# Antibody replacements against a winged helix-turn-helix protein

Our target is a winged helix-turn-helix domain-containing protein from Betaproteobacteria.

Target sequence: MQTIYTDTSNAAQRARLLDRLRTGPVSTFEARKNLEIMHPAGRIKELKDQGHKIEKLWVQEETETGVLHRIALYVLTGGEA

Starting antibody Fv, with VH and VL each numbered sequentially: VH: QVQLQESGPGLVKPSETLSLTCTVSGGSIIYFRISWVRQPPGKGLEWIGYITNSGSTNYNPSLKSRLTISVDMSKSQFSLTLSSATAADTAVYYCARSNGGGGRGGLNYWGQGTLVTVSS VL: DIVMTQSPLSLPVTPGEPASISCRSSQSLLQPDGPIYLAWYLQKPGQSPQLLIYLDKYRYSGVPDRFSGSGSGTDFTLKISRVEAEDVGVYYCMQHSQLPATFGQGTRLEIK

Every structure and binding outcome you meet here comes from prediction, not measurement.

## VH Gly102 to Tyr

We begin in CDR-H3, and honestly, the Gly102 to Tyr mutant looks like a wash in the prediction. Glycine's backbone hydrogen-bonds to Glu30, on a target helix. Tyrosine keeps that bond and lays its ring against the target's Glu30 and Glu61, while VL Leu55 picks up target Pro25. The extra contact brings no clear benefit, so the starting design remains the current lead.

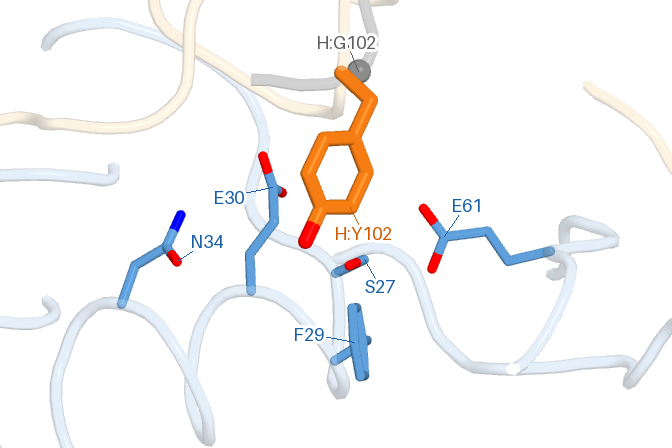
VH Gly102 to Tyr near target Glu30 and Glu61, with the old side chain in gray, the new one in orange and target residues in blue. These views use one predicted model apiece and draw its polar contacts as dashes; the description keeps to bonds found in a majority of the models.

## VL Gly34 to Thr

Over in CDR-L1, Gly34 to Thr leaves the predicted hold on the target as it was. Glycine has no lasting contact, and threonine only grazes Trp58 on a target strand, probably too lightly to matter. We keep glycine.

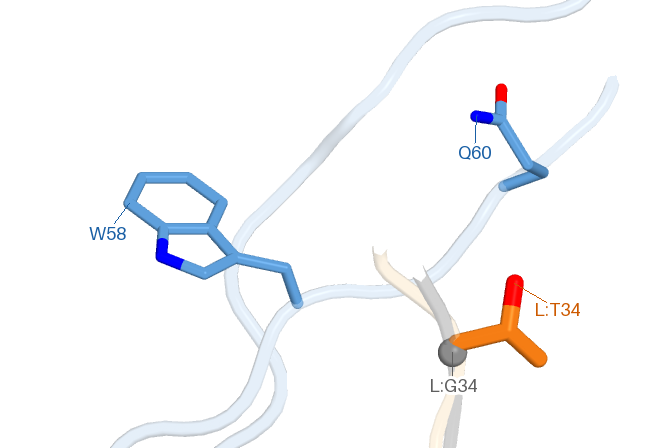
VL Gly34 to Thr, with target Trp58 and Gln60.

## VL Asp33 to Gly

The short version for Asp33 to Gly, one position back: likely no change in predicted binding. Aspartate rests against the target's Gln60, whereas glycine just brushes target Trp58. We can remove a whole side chain at no evident cost, which suggests it contributes little. The current lead stands.

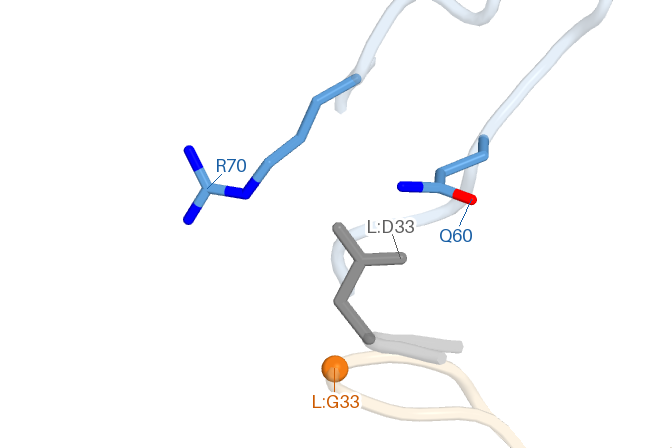
VL Asp33 to Gly, with target Gln60 and Arg70.

## VL Asp33 to Asn

The Asp33 to Asn mutant looks like a wash in the model. Asparagine has roughly aspartate's shape without its charge, and it trades the packing on target Gln60 for glancing contacts with target Trp58, Val59 and Gln60. So the negative charge seems dispensable, though with nothing gained, aspartate stays.

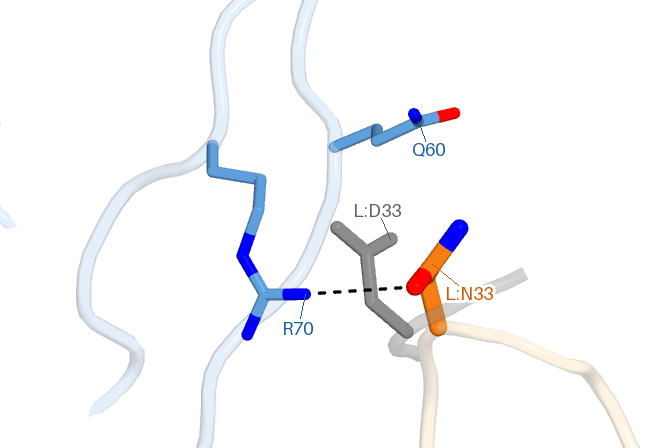
VL Asp33 to Asn, alongside target Gln60 and Arg70.

## VH Ile30 to Tyr

Now to CDR-H1, where Ile30 to Tyr leaves the computed grip about level with the current lead's. Isoleucine sits against Met1 and Gln2 at the target's N-terminus, and tyrosine keeps only Gln2. VH Ile29 takes over Met1, while VH Tyr109 and VL Ser61 reach target Thr23 and Arg22, respectively. These changes may simply balance out, and we keep isoleucine.

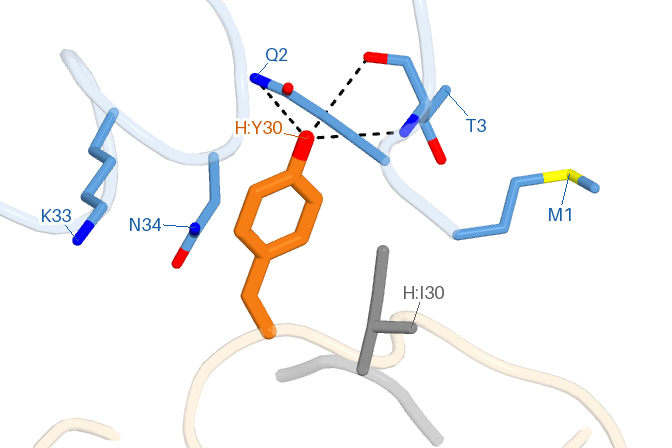
VH Ile30 to Tyr, with target Met1, Gln2 and Thr3.

## VL Tyr58 to Asn

The short version for Tyr58 to Asn, in CDR-L2: likely worse binding, by prediction. Tyrosine lies against Glu55, Val75 and Thr77 on the target's strands and hydrogen-bonds to Glu55. The smaller asparagine retains only Val75. It can form hydrogen bonds too, but presumably lacks the reach and the broad face of a ring. A new bond from VL Ser61 to the backbone of target Glu80 does not compensate, so tyrosine stays.

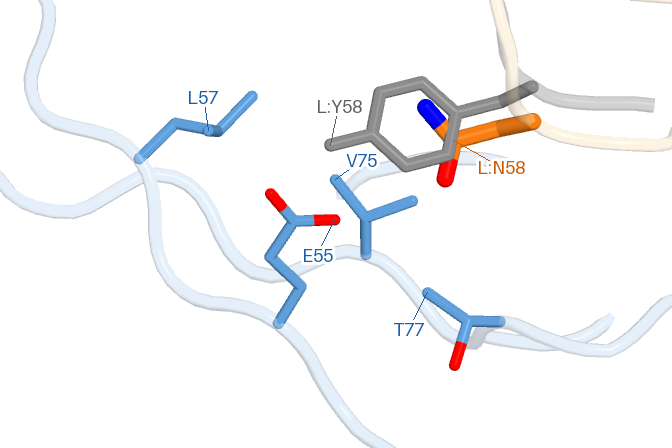
VL Tyr58 to Asn, with target Glu55, Val75 and Thr77.

## VL Pro35 to Ile

Back in CDR-L1, the Pro35 to Ile mutant honestly looks like a computed tie. Proline leans on the target's Val59, and isoleucine covers both Val59 and Leu57, a sensible hydrophobic match. Meanwhile, VH Ile30 lets go of target Met1. Either nonpolar side chain appears adequate here, and we stay with proline.

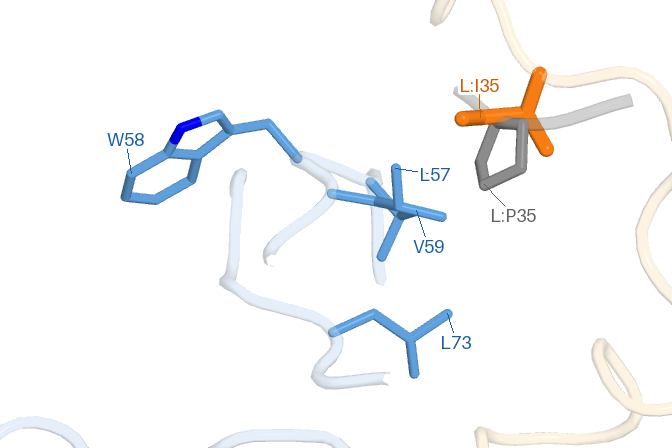
VL Pro35 to Ile, with target Leu57 and Val59.

## VH Gly102 to Leu

Gly102 to Leu leaves the modelled hold where it was. Like tyrosine, leucine preserves glycine's backbone bond to target Glu30 and adds packing on target Glu30 and Glu61. VH Asn99 gains a backbone hydrogen bond to target Arg20, and VH Ile30 loses target Met1. There is evidently room for bulk, but filling it earns nothing in this design, so the current lead is unchanged.

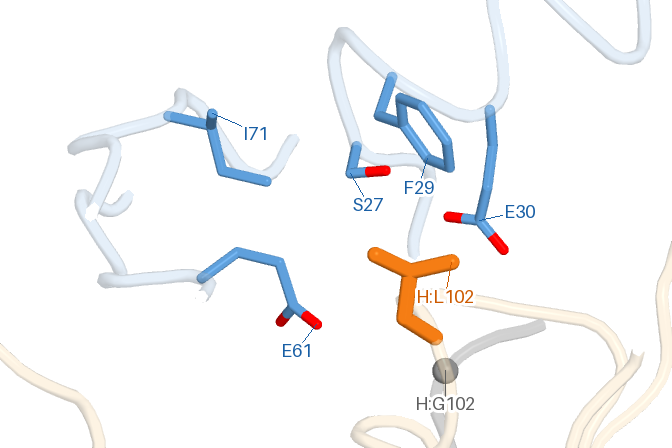
VH Gly102 to Leu, with target Glu30 and Glu61.

## VL Gly34 to Leu

The short version for Gly34 to Leu: no change expected in binding. Where glycine had no stable partner, leucine meets the target's Val59, Gln60 and Arg70, and the antibody shifts on the target. Among the gains, VH Arg104 forms a salt bridge with target Glu30, and the VL Pro32 backbone bonds to target Arg70. Among the losses are the backbone bond from VH Gly101 to target Glu30 and the contact of VH Tyr31 with target Asn34. This seems an even trade, and we keep glycine.

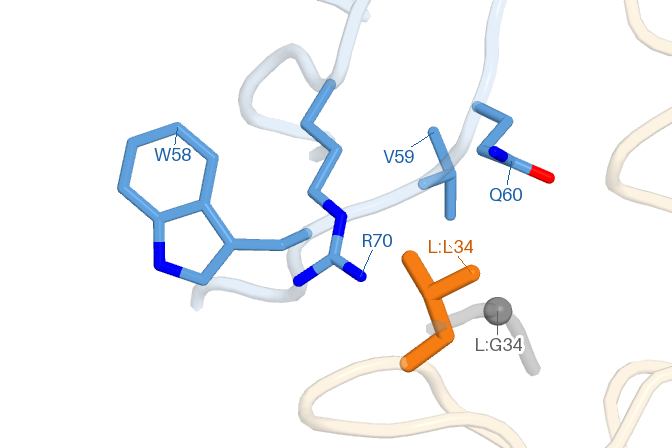
VL Gly34 to Leu, with target Val59, Gln60 and Arg70.

## VL Tyr58 to Ile

Honestly, the Tyr58 to Ile mutant looks like a step backward in the prediction. Isoleucine keeps tyrosine's packing on target Val75 and Thr77, but loses both the packing and the hydrogen bond at target Glu55. Notice that asparagine loses Glu55 as well. The inference is that this site rewards a side chain that covers the nonpolar surface and also reaches the acid. We keep tyrosine.

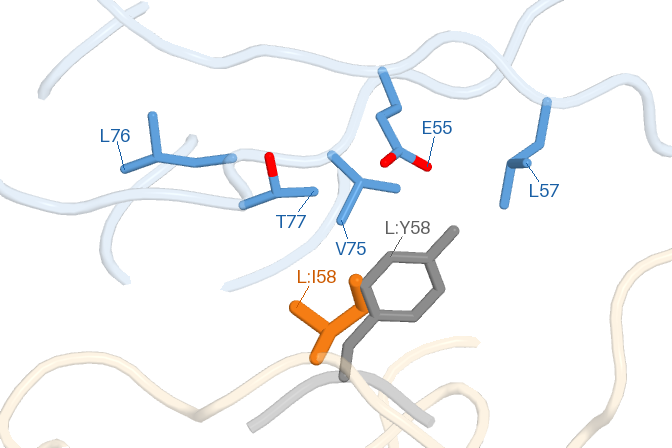
VL Tyr58 to Ile, with target Glu55, Val75 and Thr77.

## VL Gly34 to Ile

Gly34 to Ile leaves the predicted hold looser than the current lead's. Neither residue makes a persistent target contact, and elsewhere VL Tyr58 actually adds target Leu57. The contacts do not explain this result. Nor does bulk or branching near the backbone alone, since leucine and threonine are both tolerated. Glycine stays.

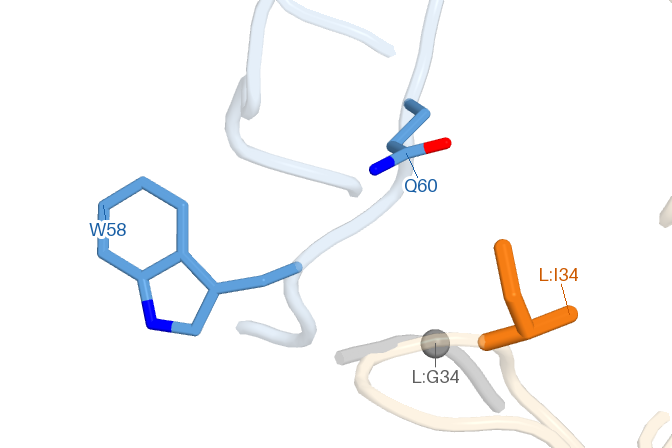
VL Gly34 to Ile, with target Trp58 and Gln60.

## VH Gly101 to Asp

The short version for Gly101 to Asp, in CDR-H3: likely better binding, as modelled. Glycine offers only a backbone hydrogen bond to target Glu30. Aspartate keeps it and adds a salt bridge to Lys33, about a turn along the same target helix. Elsewhere, VH Asn99 bonds to target Arg20, VL Leu55 meets target Pro25, and VH Ile30 loses target Met1. We have seen each of those side effects in mutants that merely tie, so the charge pair is the likeliest explanation. This mutant becomes the current lead.

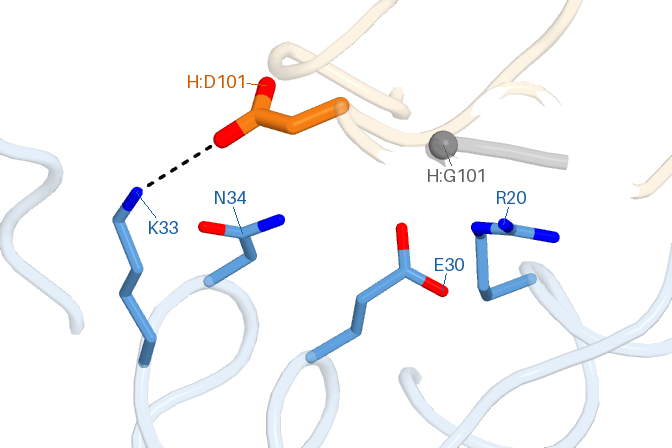
VH Gly101 to Asp, with target Glu30, Lys33 and Asn34.

## VH Ser54 to Arg

With Asp101 in place, the Ser54 to Arg mutant in CDR-H2 looks like a predicted draw. Serine has no regular contact. Arginine reaches far enough to hydrogen-bond to target Asn34, but brings its positive charge close to target Lys33. VH Asp101 also bonds to that asparagine and VH Tyr31 meets target Ile4, while VH Gly102 loses its bond to target Glu30. Repulsion and the lost bond may offset the gains. We keep serine.

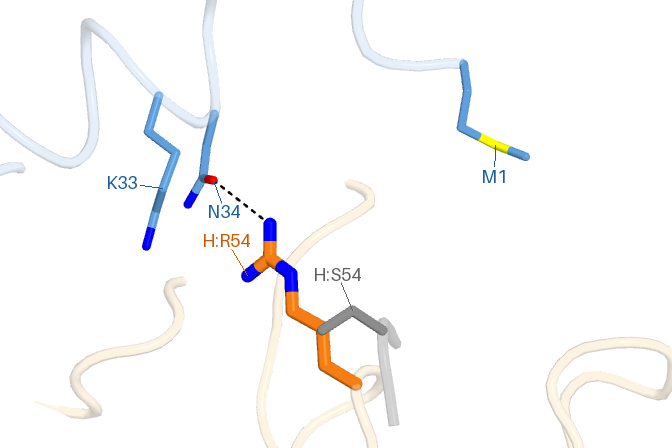
VH Ser54 to Arg, with target Lys33 and Asn34.

## VH Gly102 to Tyr, beside Asp101

This time, Gly102 to Tyr leaves the computed hold tighter than the current lead's. Tyrosine gives up glycine's backbone bond to target Glu30 and packs against target Glu30 and Glu61. In CDR-H1, VH Ile30 gains target Met1 and Gln2, and VH Tyr31 gains target Gln2 as well.

Remember, this same replacement is neutral when VH position 101 is glycine. Perhaps the Asp101 salt bridge steadies the loop so that the ring's packing pays off, although the contacts cannot establish that. We carry both replacements forward as the current lead.

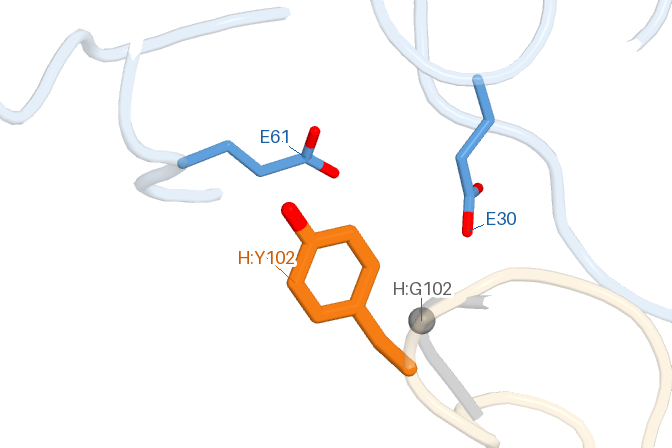
VH Gly102 to Tyr, with target Glu30 and Glu61.

## VH Arg104 to Leu

The short version for Arg104 to Leu, further along CDR-H3: likely much worse binding, in the prediction. Arginine does two jobs on the target's strands. Its long side chain packs against Val59, Glu61 and Leu73, and its charged tip forms a salt bridge with Glu61. Leucine, shorter and uncharged, keeps only the packing on Glu61.

Contacts from VH Tyr31 to target Gln2 and from VL Asp33 to target Gln60 also disappear, although VL Tyr54 gains target Gly24. Charge and reach probably both matter, but this mutant cannot separate them. Arginine stays.

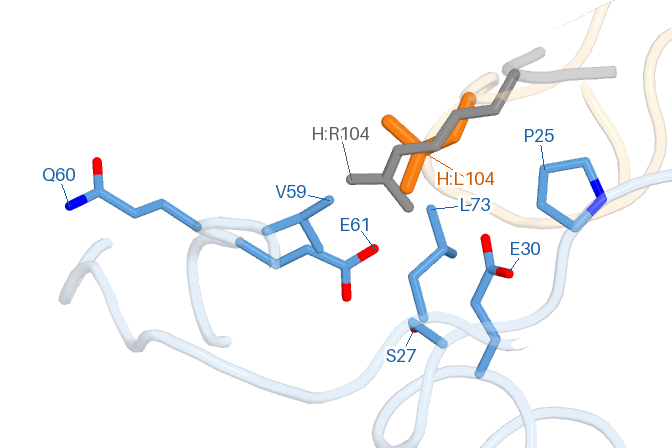
VH Arg104 to Leu, with target Val59, Glu61 and Leu73.

## VH Tyr31 to Gln

Honestly, the Tyr31 to Gln mutant in CDR-H1 looks like a wash in the model. Tyrosine touches the target's Gln2, Lys33 and Asn34, and glutamine keeps only Asn34. VH Ile29 also loses target Arg20, and VH Ile30 loses target Met1 and Gln2. That so much can go with so little effect suggests these contacts bear little load. The current lead keeps its tyrosine.

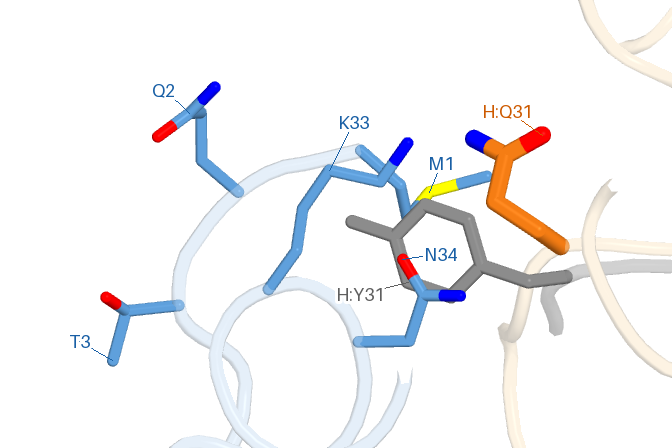
VH Tyr31 to Gln, with target Gln2, Lys33 and Asn34.

## What this target wants from a binder

The best design overall carries two replacements, VH Gly101 to Asp and VH Gly102 to Tyr. Its interface is modelled with confidence, and it is predicted to bind far better than the starting antibody.

Final sequence: VH: QVQLQESGPGLVKPSETLSLTCTVSGGSIIYFRISWVRQPPGKGLEWIGYITNSGSTNYNPSLKSRLTISVDMSKSQFSLTLSSATAADTAVYYCARSNGDYGRGGLNYWGQGTLVTVSS VL: DIVMTQSPLSLPVTPGEPASISCRSSQSLLQPDGPIYLAWYLQKPGQSPQLLIYLDKYRYSGVPDRFSGSGSGTDFTLKISRVEAEDVGVYYCMQHSQLPATFGQGTRLEIK

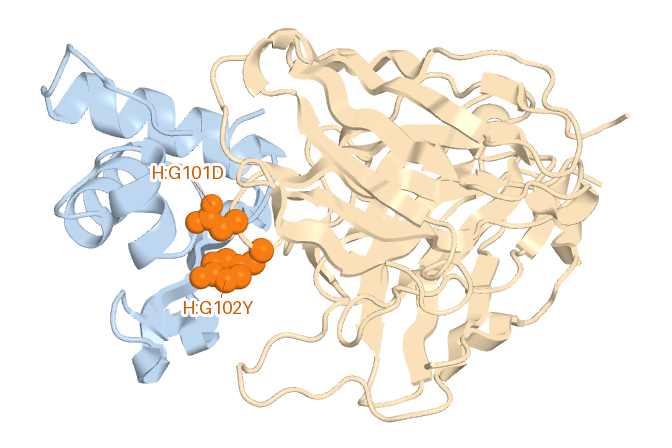
The whole final complex, with the target in pale blue, the antibody in pale orange and the side chains of VH Asp101 and Tyr102 as orange spheres.

The predictions favor a CDR-H3 that matches the target's charges. That means an acid at VH 101 for target Lys33, even with target Glu30 close by, and a long, positive side chain at VH 104 to pair with target Glu61 and cover Val59 and Leu73. Between them, they favor tyrosine at VH 102 against the two target glutamates, with a benefit seen only alongside Asp101.

On VL, they favor tyrosine at position 58, whose ring spans target Leu57, Val75 and Thr77 while its hydroxyl can bond to Glu55. VH 30, 31 and 54 and VL 33 and 35 tolerate the replacements tried, without predicted gain.

What the predictions advise against is isoleucine at VL 34, a smaller side chain that abandons target Glu55 at VL 58, and above all trading VH Arg104 for a shorter, uncharged residue such as leucine.